# Substitutions in an antibody Fv against a VOC domain-containing protein

The target is a VOC domain-containing protein: MGNPILKQIGTVFIPVSDIDKAKDWYCDIFGFNGDGEILFGHLYVIQLEGTGIVLDSKIYSPEKTFQTPAFHFNTNNIEEAYQYMQSKGVKLLTGIENNHYFNFEDLDGNRLMVCKC

The starting Fv, with VH and VL each numbered sequentially: VH: EVKLVESGGGLVKPGGSLKLSCAASGFKVKHHMMSWIRQTPEKRLEWVATIVGYYDNIYYPDSVKGRFTISKDNARNTLYLQMSSLRSGDTALYYCTRFDLVNPEEIVWGQGTTVTVSS VL: DVLMTQTPLSLPVSLGDQASISCRSSQSLVDENGITNLEWYLQKPGQSPKLLIYKVSNRLSGVPDRFSGSGSGTDFTLKISRVEAEDLGVYYCFQLRVNLQTFGSGTKLEIK

The two are predicted to dock like this:
């Protein structure tokens, strides 16, 4: 009899204060298709390879945003990713560390990471 | 087609005020780094103001800080430059621009609007 | 604040000549991540400036290979190996940063 919990991560929940603004921002910054519905008035699902993101306005409070990155987005070119974020006006929390990653904030102050892994 | 069209230039006395507009089409101003660049009668190019992205990060050189205000109206897709306390040195052709640090093909210039500051 | 000085201010040439334009900045243009956003523009009479070179040495698509950019730190050069009539106009070097955008003084390329 095996472990009934699968060896995978389903989705990552991100607390956001305004689901419409967060949807617009994430879809613009990361190039996601914005055609999906906002579910139950507070959820927006972003399908990715291997996992997904759920933007959720009901789990938000100022104290519940990510205070350290819980996961990272990937890039093949960390320098171009950094400059792309600068051109988009994203709040960058670090420079490029170890030619490898940098941290940034979304609109709500969730601390996130882009990584060349 | 991506296009930037400036308007609102004219003749103004020293100490006066003027508001320039830049109508954008083919893209949304709220997603980009937008600047005003001016060209003096001596053909020098000078940066005047920048506004960037959703966070409305705003930057000015010291020469115009406190006198000029960049802003945008996302619903009208329009960039503005409010100029006050104008001086003869502000006489120039004012360009609206979109800049990009990664994709040089994304760089766009308008055709400019002329501001003349004269007694 | 950064000052960018071009030399010469005027460069008279014959068609077919090599031309060389220098751009010197008062401070290093290398950013905190080792990136230099130094560009070269050509402005022809009655037109907006047009980008030729980005990040020191990369030609924009459609720019002839007779144009080349080089340099590092504070000293940068644009070369034109064989000047053609369409190359005439005013050349500007330009530093692009989000919080600071600086043009060089300009160099007029004109017929002798």
């Amino acid at each position: 009899m095996g472990n009934p919990i699968l060896k995978q991560i389903g989705t990552v929940f991100i607390p956001v204060s305004d689901i419409d603004k967060a949807k617009d921002w994430y879809c613009d910054i990361f190039g996601f298709n914005g055609d999906g519905e906002i579910l139950f008035g507070h959820l927006y699902v972003i399908q990715l390879e291997g996992t997904g993101i759920v933007l959720d306005s009901k789990i938000y409070s100022p104290e519940k945003t990510f205070q350290t990155p819980a996961f990272h987005f990937n890039t093949n070119n960390i320098e171009e990713a950094y400059q792309y974020m600068q051109s988009k006006g994203v709040k960058l929390l670090t420079g490029i560390e170890n030619n490898h990653y940098f941290n940034f904030e979304d609109l709500d102050g969730n601390r996130l990471m882009v990584c060349k892994c | 087609e991506v296009k930037l069209v400036e308007s609102g230039g004219g003749l103004v006395k020293p100490g006066g005020s003027l508001k320039l507009s830049c109508a954008a089409s083919g893209f949304k101003v709220k997603h980009h780094m937008m600047s005003w660049i001016r060209q003096t009668p001596e053909k020098r190019l000078e940066w005047v103001a920048t506004i960037v992205g959703y966070y409305d990060n705003i930057y000015y050189p010291d020469s115009v800080k406190g006198r000029f205000t960049i802003s945008k109206d996302n619903a009208r897709n329009t960039l503005y430059l409010q100029m006050s306390s104008l001086r003869s040195g502000d006489t120039a052709l004012y360009y609206c621009t979109r800049f990009d640090l990664v994709n040089p093909e994304e760089i766009v210039w308008g055709q400019g609007t002329t501001v003349t500051v004269s007694s | 604040d950064v000052l960018m000085t071009q030399t010469p201010l005027s460069l008279p040439v014959s068609l077919g000549d090599q031309a060389s334009i220098s751009c010197r900045s008062s401070q290093s243009l290398v950013d905190e991540n080792g990136i230099t956003n130094l560009e070269w523009y050509l402005q022809k009479p009655g037109q907006s400036p047009k980008l030729l070179i980005y990040k020191v040495s990369n030609r924009l698509s459609g720019v002839p290979d007779r144009f080349s950019g080089s340099g590092s730190g504070t000293d940068f050069t644009l070369k034109i190996s064989r000047v053609e009539a369409e190359d005439l106009g005013v050349y500007y070097c330009f530093q692009l940063r989000v919080n600071l955008q600086t043009f060089g003084s300009g160099t007029k390329l004109e017929i002798k």

Every structure and binding outcome described here is a computational prediction, not a measurement.

## 1. VL V98T

VL V98T, in CDR-L3, is predicted to be deleterious relative to the starting design. Valine and threonine both rest against target Gln86, but threonine trades a methyl group for a hydroxyl, which may make it a poorer packing partner. Elsewhere, VH Tyr55 loses its contact with target Gly89 and its hydrogen bond to the backbone of target Glu105. The starting design remains the current lead.

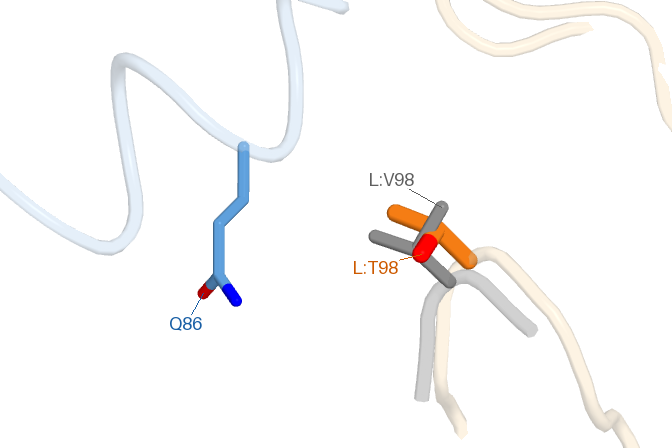
VL V98T beside target Gln86, with the old side chain in gray, the new one in orange and the target in blue. Each close-up shows one of several predicted models, with close polar atoms joined by dashes; only those that persist from model to model count as bonds in the text.

## 2. VL I35L

Predicted binding is improved by VL I35L in CDR-L1. Like isoleucine, leucine lies against target Glu79 and Gln83, while nearby VL Asp31 gains a hydrogen bond to that glutamine. Moving the side chain's branch point outward preserves size and hydrophobicity, and may let the loop settle more comfortably on the target helix. This candidate becomes the current lead.

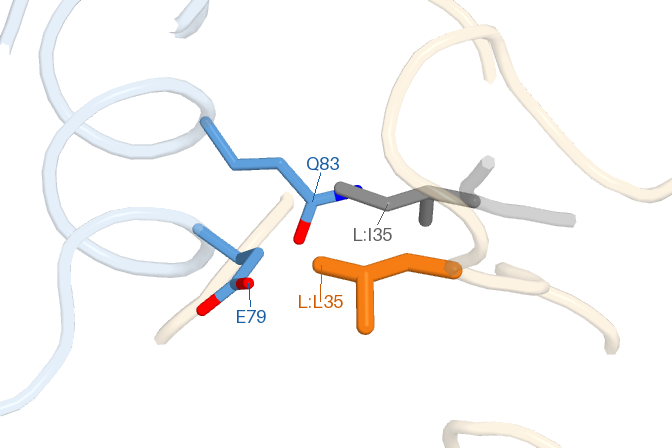
VL I35L with target Glu79 and Gln83.

## 3. VH H31R

With VH H31R in CDR-H1, the candidate scores below the current lead. Arginine replaces histidine's hydrogen bond to target Asp24 with a salt bridge, keeping the contact with target Asp28 and the backbone hydrogen bond to target Lys88. However, VH Lys28 loses its own salt bridge to the same Asp24, so arginine may simply displace an existing partner.

VH Tyr54 also gains contacts with target Asp28 while leaving target Leu107, and VL Asp31 loses its bond to target Gln83. Histidine stays.

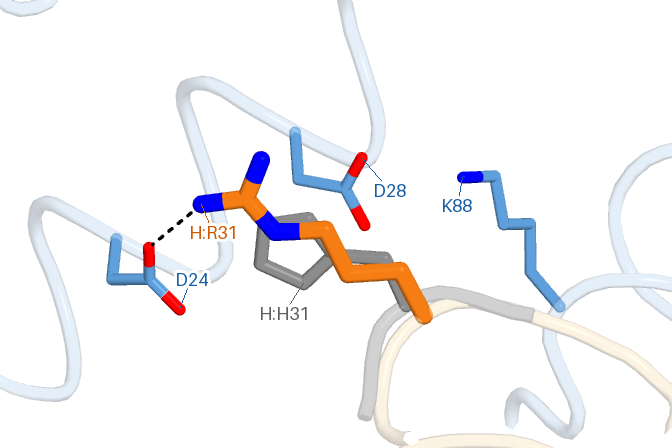
VH H31R with target Asp24, Asp28 and Lys88.

## 4. VH D100H

VH D100H, in CDR-H3, is predicted to be beneficial. Aspartate only grazes target Ser87, whereas histidine sits against both Tyr84 and Ser87 on the target helix. VL Asn33 and VL Leu35 also gain contacts with target Glu79 and Glu80, respectively. The ring probably fills the space better, and removing a negative charge may help near this acidic stretch. The current lead now carries VL I35L/VH D100H.

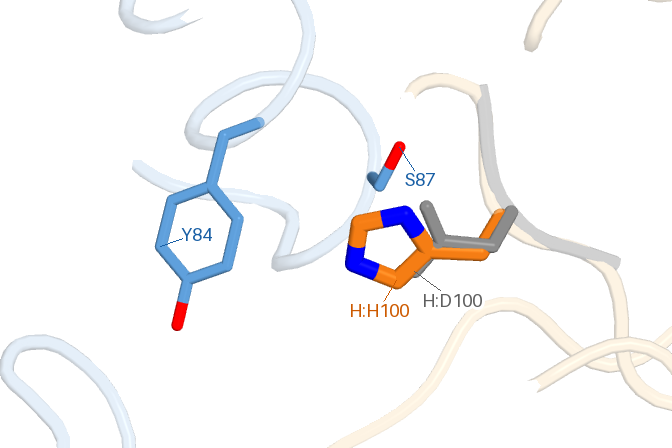
VH D100H with target Tyr84 and Ser87.

## 5. VH V52I

Predicted binding is essentially unchanged by VH V52I in CDR-H2. Isoleucine meets target Lys88 and Gly89, where the helix gives way to a loop, just as valine does. There seems to be room for the extra carbon, but nothing new for it to reach. The current lead keeps valine.

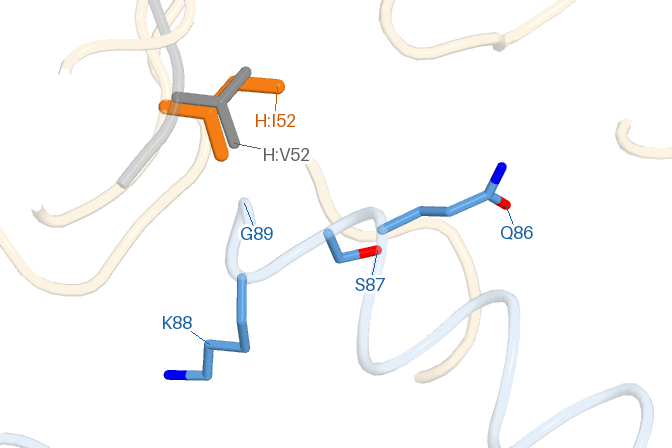
VH V52I with target Gln86, Ser87, Lys88 and Gly89.

## 6. VH L101F

The candidate carrying VH L101F in CDR-H3 is predicted to bind far worse. Leucine lies against target Gln83 and Gln86 and makes a backbone hydrogen bond to target Ser87. Phenylalanine keeps all of this and adds packing against the serine, while VH Tyr55 and VL Asn33 gain hydrogen bonds to the target backbone.

In exchange, VH His100 loses target Tyr84, VL Asp31 loses target Gln83 and VL Asn33 loses target Glu79. The bulky ring may unsettle its neighbours along the helix. Leucine is retained.

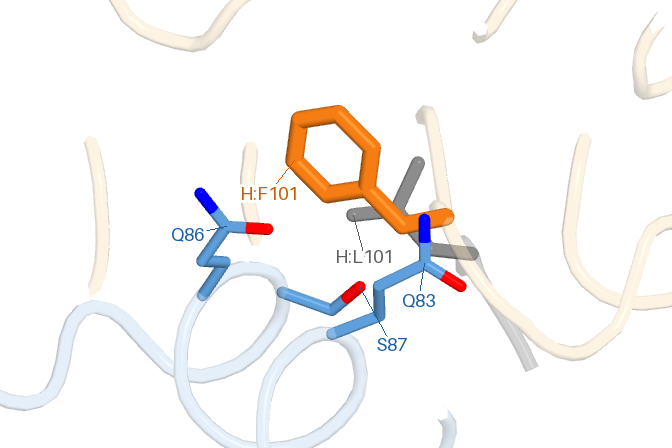
VH L101F with target Gln83, Gln86 and Ser87.

## 7. VH L101P

VH L101P is predicted to be strongly deleterious. Proline touches target Gln83 and Ser87 but gives up leucine's contact with target Gln86 and its backbone hydrogen bond to the serine. That serine also loses VH His100, although it gains VH Val52. Proline has no amide hydrogen and restricts the loop's shape, either of which could explain the missing bond. The substitution is dropped.

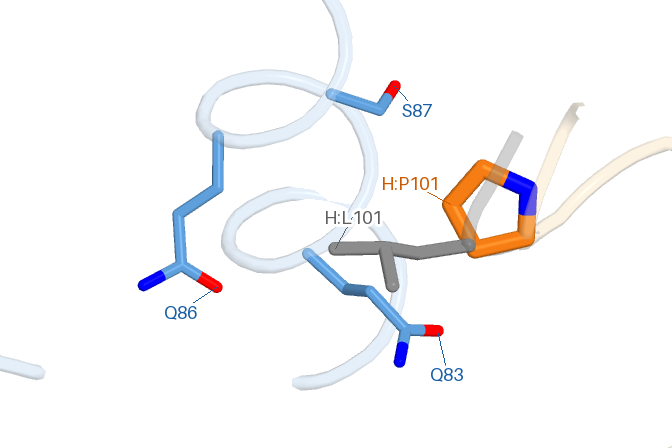
VH L101P with target Gln83, Gln86 and Ser87.

## 8. VL L35F

By the model, VL L35F makes the Fv less likely to bind. Phenylalanine keeps leucine's contacts with target Glu79 and Gln83 but loses target Glu80. VL Asn33 exchanges target Glu79 and Ile96 for target Tyr82, and VL Asp31 no longer bonds to target Gln83. An aromatic ring appears to fit this part of CDR-L1 less well than leucine, which stays.

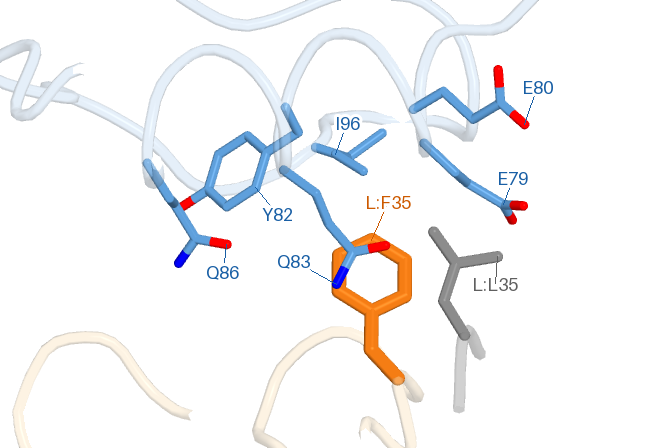
VL L35F with target Glu79, Glu80, Tyr82, Gln83, Gln86 and Ile96.

## 9. VL N37R

Predicted binding is sharply reduced by VL N37R in CDR-L1. Asparagine forms a hydrogen bond with target Gln83, whereas arginine merely leans against it. VL Lys55 also loses its bond to this glutamine, forming a salt bridge with target Glu80 instead. VL Asn33 and VL Leu35 lose target Glu79 and Glu80, respectively. The long, charged side chain probably disrupts the polar network around the glutamine, and it is not carried forward.

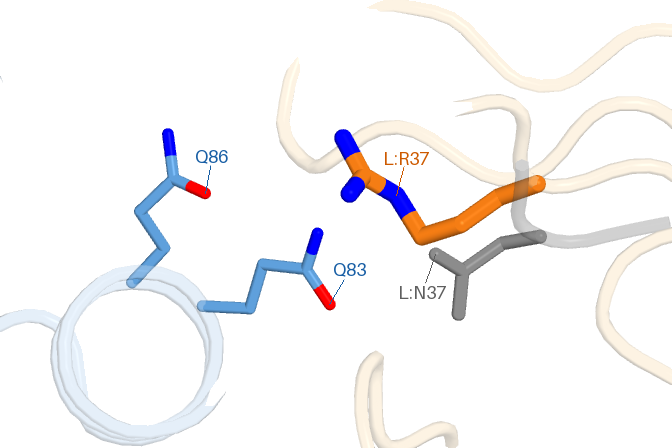
VL N37R with target Gln83 and Gln86.

## 10. VH L101Q

VH L101Q scores below the current lead. Glutamine preserves the contact with target Gln83 and the backbone bond to target Ser87, and adds hydrogen bonds to target Gln86 and the backbone of target Gln83. Yet neither this position nor VL Val98 now packs against target Gln86. The new bonds may not repay the lost packing and the cost of stripping water from an amide. Leucine remains.

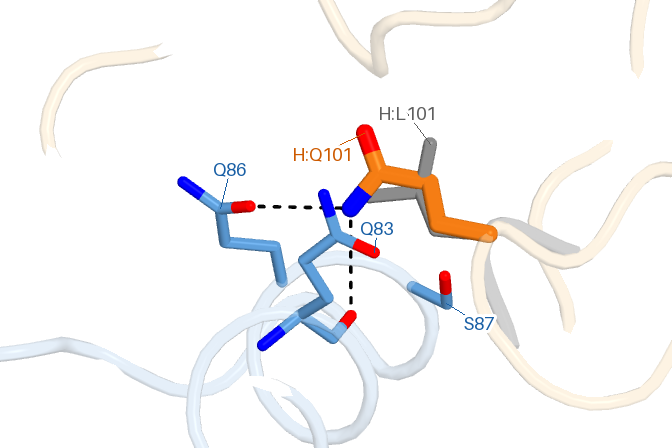
VH L101Q with target Gln83, Gln86 and Ser87.

## 11. VL D31T

VL D31T, in CDR-L1, is predicted to be neutral. Aspartate's hydrogen bond to target Gln83 gives way to a glancing contact from threonine. This suggests that the bond is dispensable, so its gain or loss alone is unlikely to explain earlier outcomes. The current lead keeps aspartate.

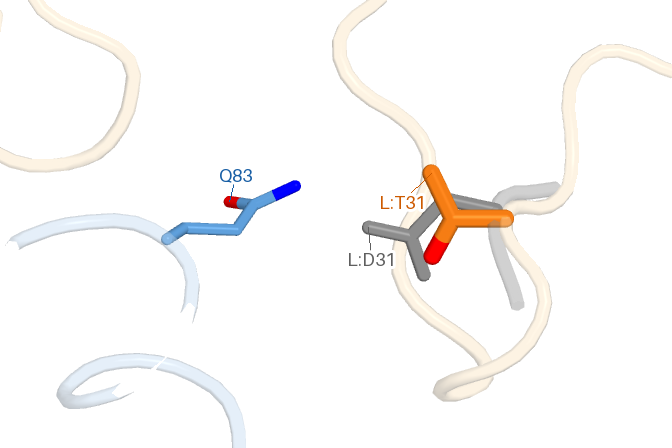
VL D31T with target Gln83.

## 12. VL N33D

The candidate with VL N33D in CDR-L1 scores about level with the current lead. Asparagine rests against target Glu79 and Ile96, while aspartate instead touches target Gln83 and forms a hydrogen bond with it. The exchange seems roughly even, and the substitution is not adopted.

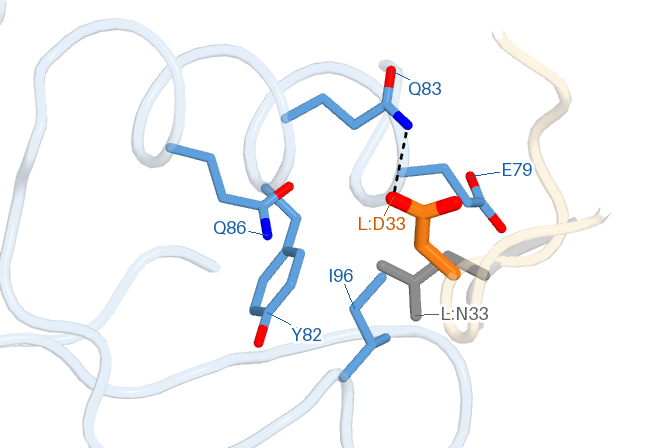
VL N33D with target Glu79, Tyr82, Gln83, Gln86 and Ile96.

## 13. VL V98Y

With VL V98Y, the Fv is predicted to bind worse. Tyrosine contacts target Gln86 as valine does, so the contacts do not explain the difference. Taken with the threonine result, it suggests a preference for a small, wholly nonpolar side chain. Valine stays.

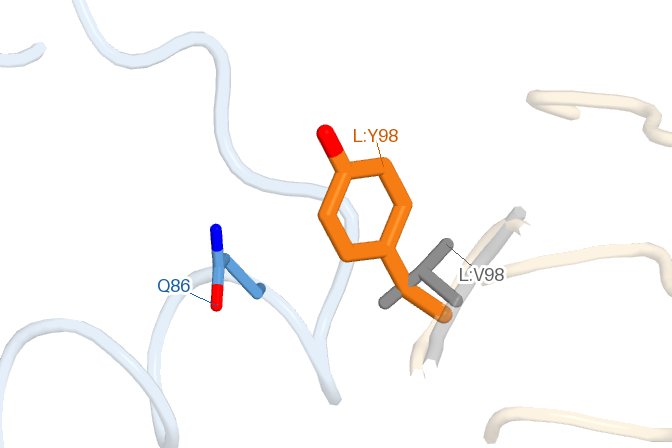
VL V98Y with target Gln86.

## 14. VH V52K

VH V52K is much less likely to bind, by the model. Valine fits against target Lys88 and Gly89, but the lysine candidate cannot be placed reliably on the target, leaving no new contacts to interpret. A long, charged side chain may be hard to accommodate where valine and isoleucine both fit. The current lead stands.

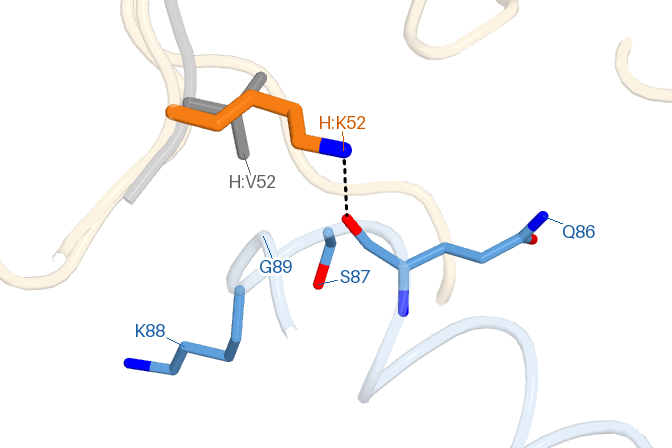
VH V52K with target Gln86, Ser87, Lys88 and Gly89.

## 15. VH V52E

Predicted binding is greatly reduced by VH V52E. The model finds no dependable arrangement of the complex, so the fate of valine's contacts with target Lys88 and Gly89 is unknown. Because both charges fare badly, the cost of burying a charge is a likelier cause than repulsion from the target lysine. Valine is kept.

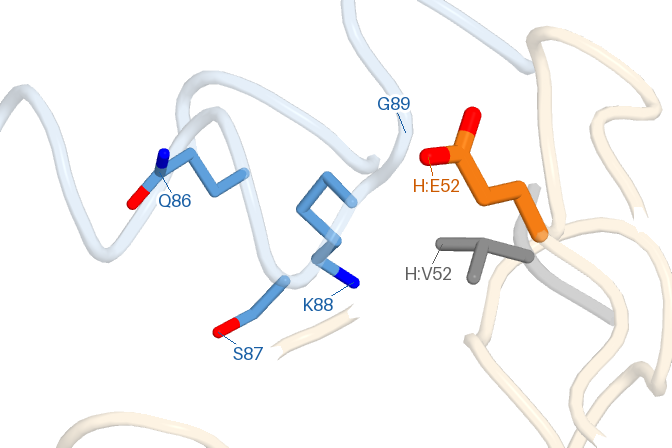
VH V52E laid onto the current lead's pose, with target Gln86, Ser87, Lys88 and Gly89.

## The final design and what the target favors

The best design overall is VL I35L/VH D100H, which has a confidently modelled interface and is predicted to bind far better than the starting Fv.

Its sequence: VH: EVKLVESGGGLVKPGGSLKLSCAASGFKVKHHMMSWIRQTPEKRLEWVATIVGYYDNIYYPDSVKGRFTISKDNARNTLYLQMSSLRSGDTALYYCTRFHLVNPEEIVWGQGTTVTVSS VL: DVLMTQTPLSLPVSLGDQASISCRSSQSLVDENGLTNLEWYLQKPGQSPKLLIYKVSNRLSGVPDRFSGSGSGTDFTLKISRVEAEDLGVYYCFQLRVNLQTFGSGTKLEIK

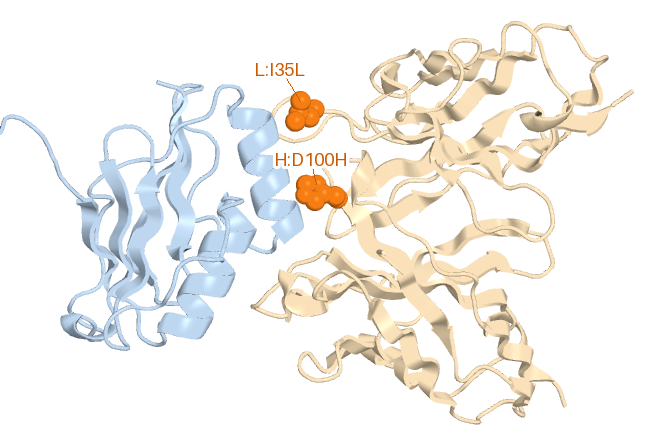
The final complex, with the target in pale blue, the Fv in pale orange and the VL I35L/VH D100H side chains as orange spheres.

The predictions favor a binder that covers the target helix from Glu79 to Lys88 with moderately sized side chains. In CDR-H3, that means histidine at VH 100 against target Tyr84 and Ser87, and leucine at VH 101 against target Gln83 and Gln86, with its backbone free to bond to the serine. Aliphatic residues are preferred on the flanks: leucine at VL 35, valine at VL 98, and valine or isoleucine at VH 52.

Polar contacts complete the modelled interface. VL Asn37 and VL Lys55 form hydrogen bonds with target Gln83, while VH Lys28, Lys30 and His31 engage target Asp24. There is some latitude at VL 31 and VL 33, which tolerate threonine and aspartate, respectively.

The predictions disfavor either charge at VH 52, arginine at VH 31 or VL 37, proline or glutamine at VH 101, threonine at VL 98, and aromatic rings at VH 101, VL 35 or VL 98. On this surface, they favor a snug fit that preserves neighbouring contacts over an extra hydrogen bond or salt bridge gained at their expense.